Designing a minibinder against ThiS

An arginine on a short helix near the N terminus marks one edge of this site on ThiS, a thiamine biosynthesis protein from Ornatilinea apprima. From there the surface runs across largely hydrophobic strands and the C-terminal tail. The binder was a 93-residue helical miniprotein.

Target sequence: MIEFLGVARNVTGIRKFPIKVSEQATYHDVTRLLSEMYPTLVGEVIHESGDTFIESNVISRNGQQMIRSEQFHQQPADGDLLLVMSILAGG

Starting binder: PNDSGPETEADRKRRIKAIKFLKIALRILLATKAILKAKGNKNENIAILVNFLIGYTKGLLKYTQAGHRDHAGYVGDLIYMMKILARMIKADQ

Computed backbone of the complex, before any changes:
């Protein structure tokens, strides 16, 4: 389950939706899927590479753990709620 | 939120209220950070979120001061994320 907050919600028009990824998927893999599903995120929330977030933007796992770009090699667990938290430009 | 046309009186009133709220929210977040530092906070997740929210709030304040009228959705997201921060801090105690 993905939830968009901030710029990500504004540019996609979507608050919350399920995704399907492999059991082995990392946060890089999740990010690549999001780039394909919502290209408007690229350059705003997601780096031009398509596989990591722009430095200021973060994921929260279940509102308990914060996942920064340095940790995107890690894997979400099945049933996790991933909160995509995205900052406004110029801030 | 519609940015078409001149800013109405109702639009300006809502924007001024949002600016006031955001200034208060920023003060709360800065105080929270200072309190966490004074207590020797060791939870990196809390530190990352509070720093994110300070940056988010500063950016949103600038955005709203510039006259953008679609600030309400971003303010709602801020309130939601501040509640997440509060729950993290409570759980860490």
């Amino acid at each position: 389950m993905i939830e968009f907050l901030g710029v990500a919600r504004n540019v996609t028009g979507i608050r919350k939706f399920p995704i399907k990824v492999s059991e082995q998927a990392t946060y890089h893999d999740v990010t690549r899927l999001l780039s394909e599903m919502y290209p408007t995120l690229v350059g705003e929330v997601i780096h031009e590479s398509g596989d990591t977030f722009i430095e200021s933007n973060v994921i929260s796992r279940n509102g308990q753990q914060m996942i920064r770009s340095e940790q995107f090699h890690q894997q979400p667990a099945d049933g996790d709620l991933l909160l995509v938290m995205s900052i406004l430009a110029g801030g | 939120p519609n940015d078409s046309g001149p800013e109405t009186e109702a639009d300006r009133k809502r924007r001024i209220k949002a600016i006031k709220f955001l200034k208060i929210a920023l003060r709360i977040l800065l105080a929270t950070k200072a309190i966490l530092k004074a207590k020797g906070n060791k939870n990196e997740n809390i530190a990352i979120l509070v720093n994110f929210l300070i940056g988010y709030t500063k950016g949103l304040l600038k955005y709203t001061q510039a006259g953008h009228r679609d600030h309400a959705g971003y303010v709602g997201d801020l309130i939601y994320m501040m509640k997440i921060l509060a729950r993290m801090i409570k759980a860490d105690q």

All structures and all shifts in binding described here were computed, and none was checked by experiment.

The binder's second helix lay along target M66, M85, I87 and L88, while its third faced target L5, G6, R9 and N10. Each mutant was built on the current lead, initially the starting design, and compared with it. Changes always refer to binder positions.

1. The first mutant combined I to V at position 48, Y to Q at position 56 and I to F at position 84. Binder I48 had rested on target M66 and R68, Y56 on target G6 and I87, and I84 on target G63. The combination was predicted to destabilize the complex, and no reliable pose emerged. Losing the ring at 56 may have uncovered a hydrophobic patch, though the changes could not be separated.

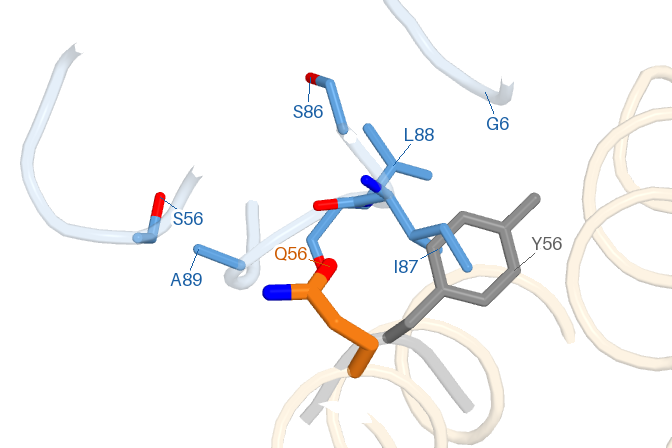
Y to Q at position 56 near target G6, I87 and L88, with the old side chain gray, the new one orange and target residues blue. Only one of the repeated predictions is pictured each time, with dashes for its possible hydrogen bonds; the description keeps to bonds found in a majority of the models.

2. Next came G to Y at position 73, Y to L at position 74 and M to L at position 81. The glycine backbone had hydrogen-bonded to target R9, and the methionine had touched target L5 and M85. The tyrosine had covered target G6, V7, N10 and L88, hydrogen-bonding to N10. By the model, this mutant was less likely to bind, and its placement was uncertain. Leucine at 74 has neither the ring nor the hydroxyl, a plausible cost.

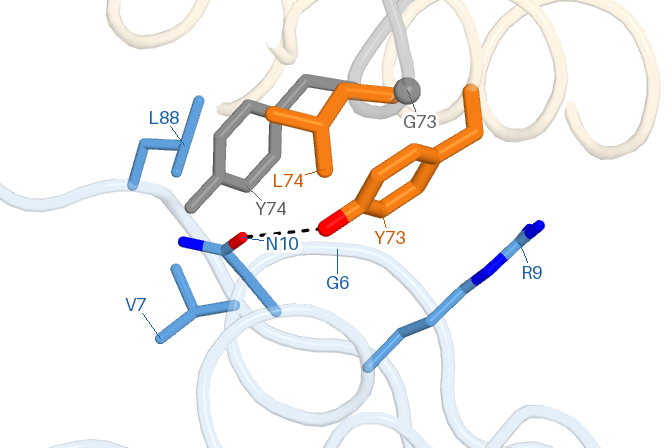
Y to L at position 74 and G to Y at position 73, beside target G6, V7, R9 and N10.

3. This mutant carried G to S at position 73, D to R at position 77 and I to Y at position 84. Binder G73 had bonded to target R9, and I84 had touched target G63. The aspartate had lain against target L5, formed a salt bridge with R9 and hydrogen-bonded to the G6 backbone. A large destabilization was predicted, with no trustworthy pose. Putting a positive charge opposite target R9 was the likeliest problem.

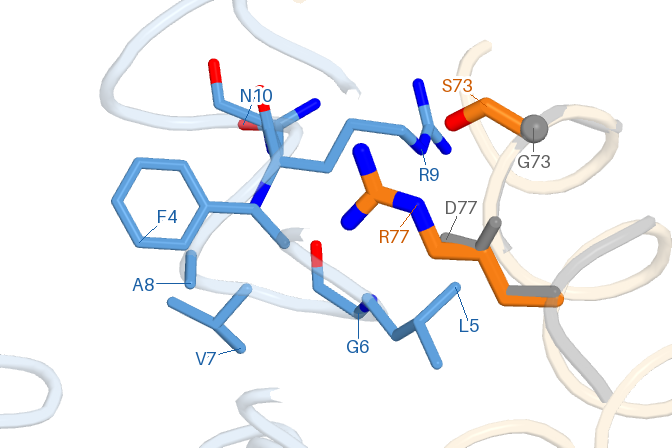
D to R at position 77 and G to S at position 73, overlaid on the earlier pose near target L5, G6 and R9.

4. Y to N at position 74 was paired with D to Y at position 77. Between them, the old residues had held target L5, G6, V7, R9, N10 and L88. The model made binding much less likely and could not settle on an arrangement. Probably asparagine was too small to replace the ring, while tyrosine could not supply the charge that target R9 had paired with.

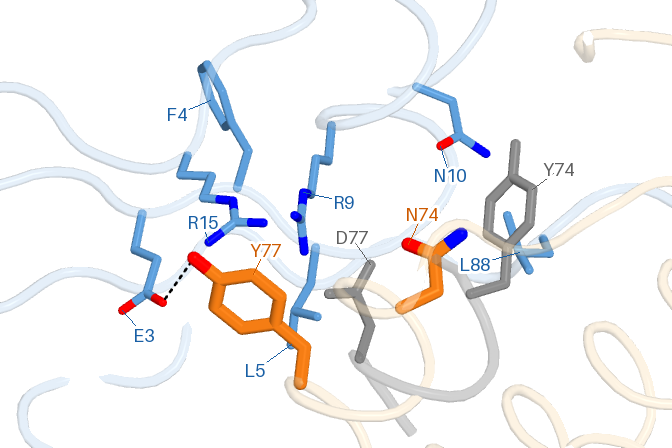
D to Y at position 77 and Y to N at position 74, with target L5, R9, N10 and L88.

5. On the second helix, the changes were N to L at position 45 and I to E at position 48. The asparagine had touched target Q65 and hydrogen-bonded to the M66 backbone, and the isoleucine had leaned on target M66 and R68. The pair was predicted to destabilize the complex and gave no dependable pose. Leucine's side chain cannot make that hydrogen bond, and glutamate may suit the methionine poorly despite the nearby arginine.

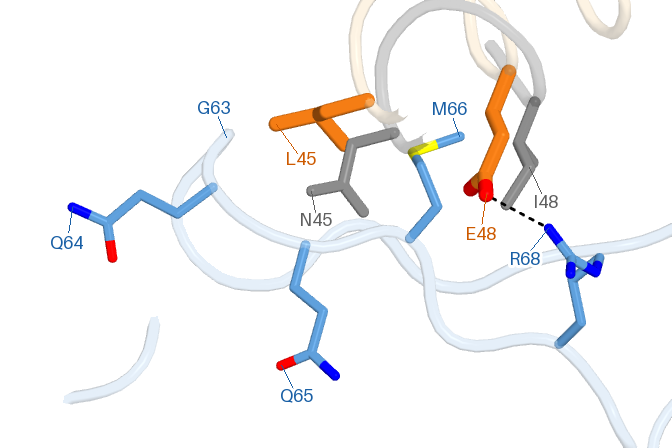
N to L at position 45 and I to E at position 48, next to target Q65, M66 and R68.

6. Here E to Q at position 44 joined I to V at position 48 and F to L at position 52. Binder E44 had formed a salt bridge with target R68, I48 had met target M66 and R68, and F52 had spanned target V58, M85, S86 and I87. Predicted stability was essentially unchanged, and the lead stayed. Q44 made no lasting contact, V48 kept the same partners, and L52 reached only target V58. Binder Y56 picked up target L88 and binder D77 packed against target G6, perhaps compensating. The salt bridge appeared dispensable.

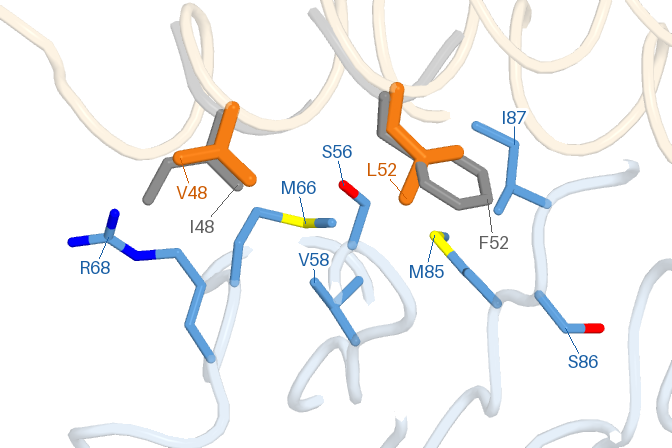
F to L at position 52 and I to V at position 48, among target V58, M66, R68 and M85.

7. The changes were L to A at position 49, K to Q at position 62 and D to P at position 77. The leucine had sat on target M66 and M85, the lysine had no regular partner, and the aspartate had engaged target L5, G6 and R9. Binding became far less likely in the model, leaving no credible pose. Proline removes the charge and tends to disrupt helices, and alanine may have left a hollow over the methionines.

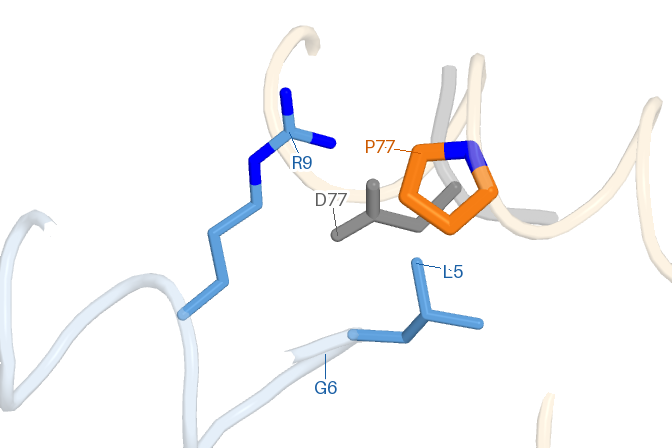
D to P at position 77, facing target L5, G6 and R9.

8. F to I at position 52 came with Y to I at position 63 and D to L at position 77. Binder F52 had covered target V58 and M85 through I87, Y63 had touched target L88, and D77 had paired with target R9. These were predicted to destabilize the complex severely, and the docking was unresolved. Since a smaller residue at 52 had been tolerated in mutant 6, suspicion fell more on the other changes.

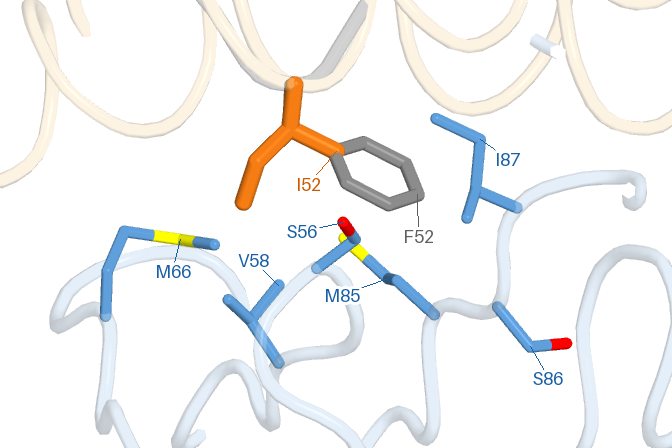
F to I at position 52, superimposed on the earlier pose with target V58, M85, S86 and I87.

9. This mutant had N to Q at position 45, Y to K at position 74 and M to A at position 88. The asparagine had bonded to the target M66 backbone, the tyrosine had reached from target G6 and N10 to L88, and the methionine had touched target G63, Q64 and M66. It was much less likely to bind, by the model, and had no well-defined pose. Lysine may have hurt by replacing a broad ring with a positive charge near target R9.

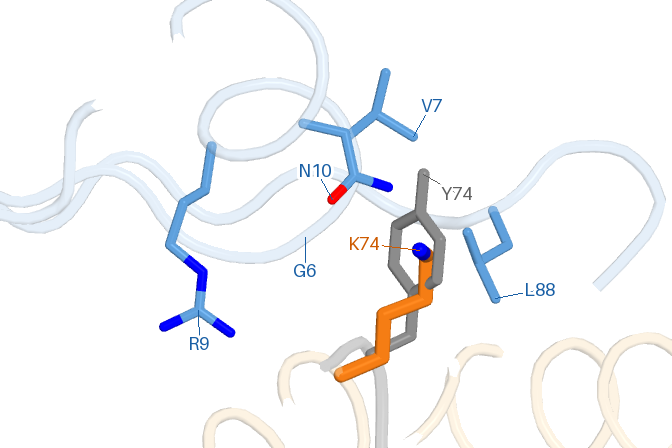
Y to K at position 74, near target V7, R9, N10 and L88.

10. A to V at position 18 accompanied Y to R at position 80 and M to L at position 88. Binder A18 had no steady target contact, Y80 had packed against target E3 and L5 and hydrogen-bonded to E3, and M88 had met target G63, Q64 and M66. The model saw little difference, so the lead was retained. R80 formed a salt bridge with target E3 but left L5, binder L88 touched only target Q64, and V18 made no contact. Binder F52 also lost target V58. Better charge pairing may have been offset by poorer packing.

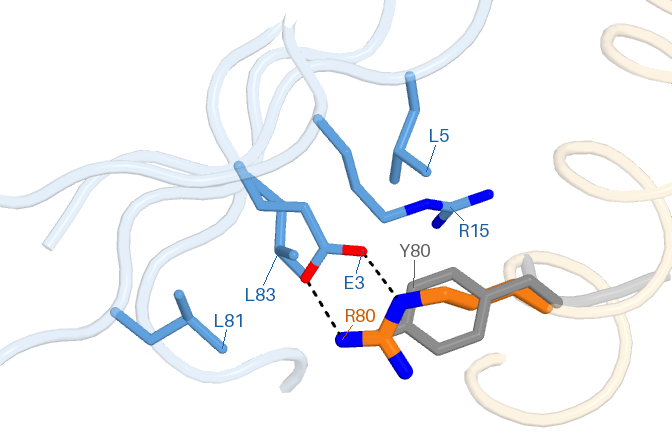
Y to R at position 80, with target E3, L5 and L83.

11. K to Q at position 62 was tried with D to M at position 77 and M to K at position 88. The lysine had lacked a stable partner, the aspartate had held target L5, G6 and R9, and the methionine had rested on target G63, Q64 and M66. The prediction was a strongly destabilized complex, with no convincing pose. Losing the aspartate's polar bonds was again a likely cause, although a charge beside target M66 could have contributed.

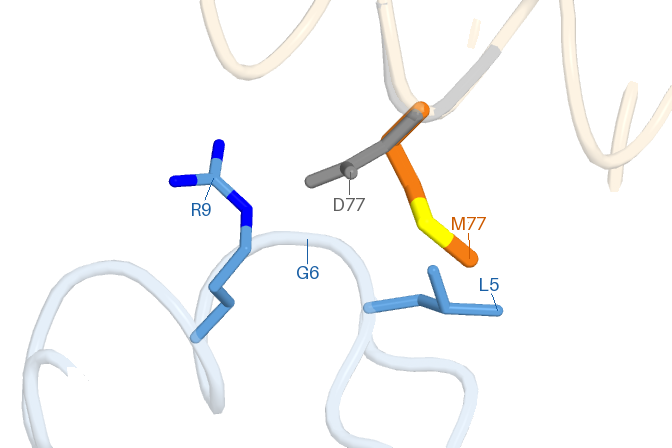
D to M at position 77, laid over the earlier pose beside target L5, G6 and R9.

12. The next changes were G to Q at position 55 and G to R at position 59. These glycines had only grazed target I87 and L88, respectively. The pair was predicted to stabilize the complex and became the current lead. Q55 still just brushed target I87, but R59 ran along target I87 through G90, hydrogen-bonded to the L88 backbone and formed a salt bridge with target E55. Binder F52 gained target S56, while binder Y56 lost target G6. The arginine's reach probably explained much of the gain, though replacing glycines may also have steadied the helix.

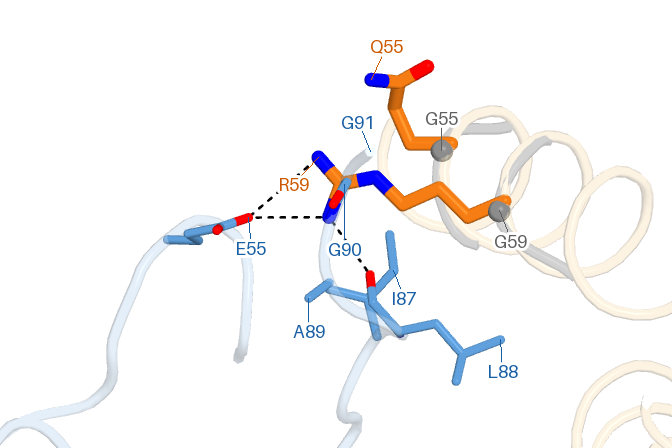
G to R at position 59 and G to Q at position 55, alongside target E55 and I87 through G90.

13. On that background came P to S at position 1, G to Q at position 73 and K to G at position 83. Only G73 had consistently touched the target, through its backbone bond to R9. By the model, this mutant was more likely to bind, and it took over as lead. Q73 kept the bond and added packing against target R9, while S1 and G83 stayed clear. That packing was a reasonable explanation, though untested alone.

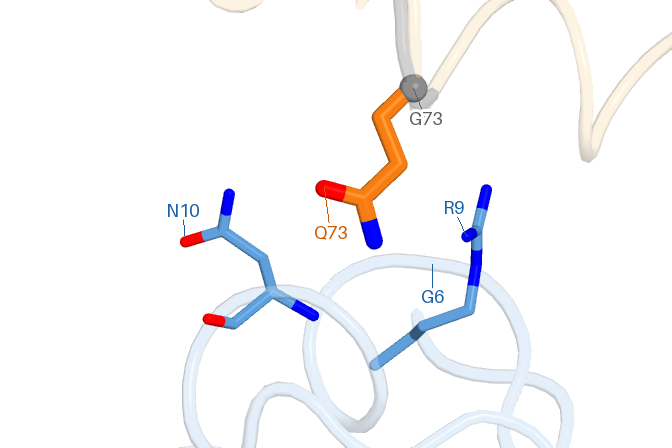
G to Q at position 73, by target G6, R9 and N10.

14. Y to Q at position 63 was combined with M to Y at position 81. The tyrosine had lain against target L88, and the methionine against target L5 and M85. A marked destabilization was predicted. Yet Q63 kept target L88 and bonded to the A89 backbone, and Y81 added target L83. Other contacts shifted both ways, with binder F52 losing target S56, Y74 losing target V7, and Y80 trading packing on target E3 for L83. The bulkier ring at 81 may have displaced its neighbors, but the contacts did not account for so large a drop.

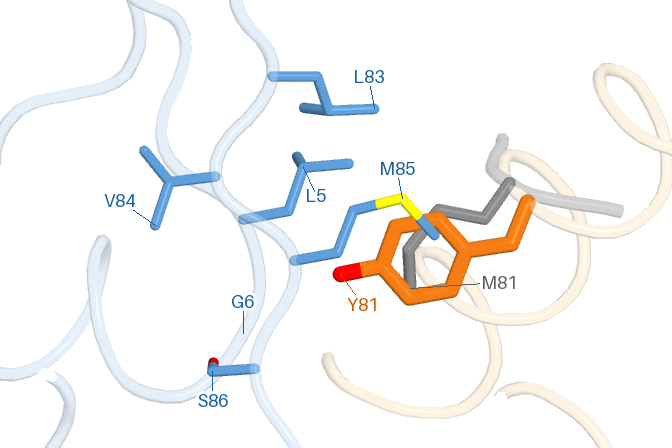
M to Y at position 81, over target L5, L83 and M85.

15. This mutant paired N to V at position 45 with Y to I at position 56. The asparagine had touched target Q65 and bonded to the M66 backbone, and the tyrosine had rested on target S86 and I87. The model rated binding far less likely and found no secure placement. Both replacements are beta-branched and less suited to helices than many hydrophobic residues, and they removed a hydrogen-bonding amide and a ring, any of which might have mattered.

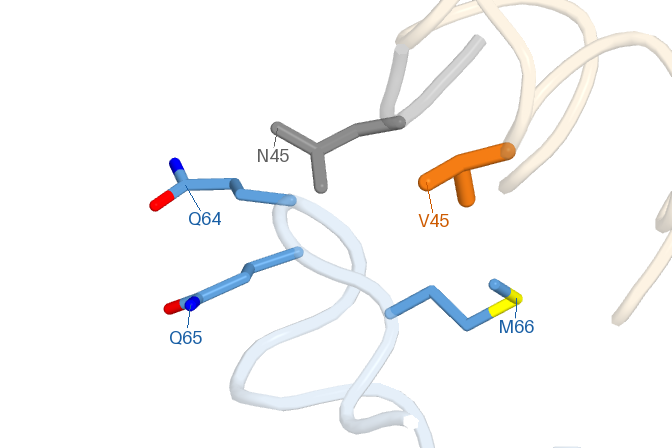
N to V at position 45, opposite target Q64, Q65 and M66.

16. H to Y at position 71 was joined by Y to R at position 80. The histidine had made no persistent contact, and the tyrosine had packed on target E3 and L5, hydrogen-bonding to E3. Together they were predicted to stabilize the complex, and both were carried forward. Y71 stayed off the target, while R80 formed a salt bridge with target E3 and, unlike in mutant 10, retained L5. Keeping both may have helped, but the background and accompanying changes also differed.

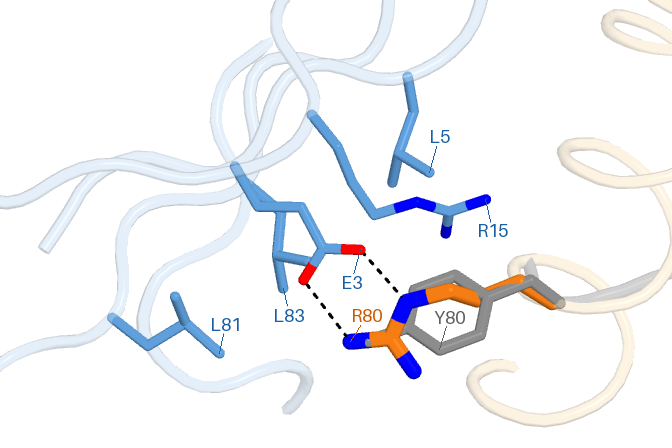
Y to R at position 80, near target E3, L5 and L81.

17. Y to S at position 56 came with Y to K at position 63. The first ring had covered target G6, S86 and I87, and the second target L88. The mutant was much less likely to bind, according to the model. S56 held only target I87, and K63 had no steady contact. Binder R59 lost target I87 and A89, and F52 lost target S56. New contacts, including binder L60 with target I87 and Y71 with target L88, apparently could not replace the rings' coverage of the tail.

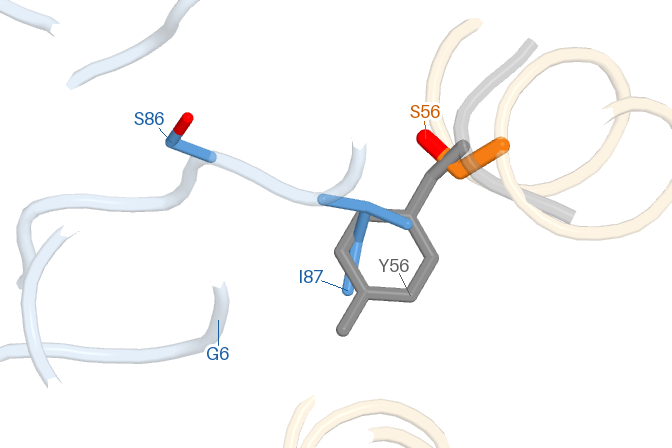
Y to S at position 56, with target G6, S86 and I87.

The best design was mutant 16, which accumulated S1, Q55, R59, Y71, Q73, R80 and G83. It was predicted to form a much more stable complex than the starting design, with a confidently modelled interface that also included a hydrogen bond from binder D70 to target N10.

Final binder: SNDSGPETEADRKRRIKAIKFLKIALRILLATKAILKAKGNKNENIAILVNFLIQYTKRLLKYTQAGHRDYAQYVGDLIRMMGILARMIKADQ

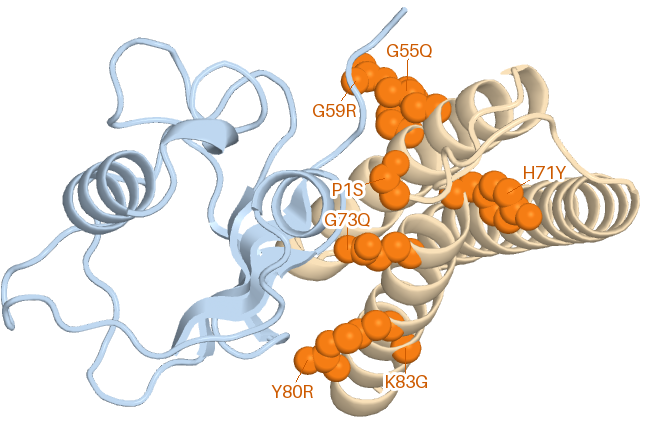
The final complex, with the target pale blue, the binder pale orange and side chains that differ from the start as orange spheres.

The predictions favored a hydrophobic center bordered by matched charges. Binder L49, F52 and M81 covered the strands around target M85, and tyrosines at binder positions 56, 63 and 74 covered the tail and the region around target G6. At the edges, the model favored aspartate at 77 for target R9, arginine at 59 for target E55 and the tail backbone, and, in the later background, arginine at 80 for target E3. Asparagine at 45 suited the target M66 backbone, and glutamine at 73 offered packing against target R9. Binder positions 44, 48, 52 and 88 accepted conservative changes.

The predictions argued most consistently against replacing binder D77, since every mutant lacking it fared far worse. They also disfavored giving up N45 or the tyrosines at 56, 63 and 74, and possibly adding bulk at 81 or 84. Because changes always came in groups, these preferences remained inferences about individual positions.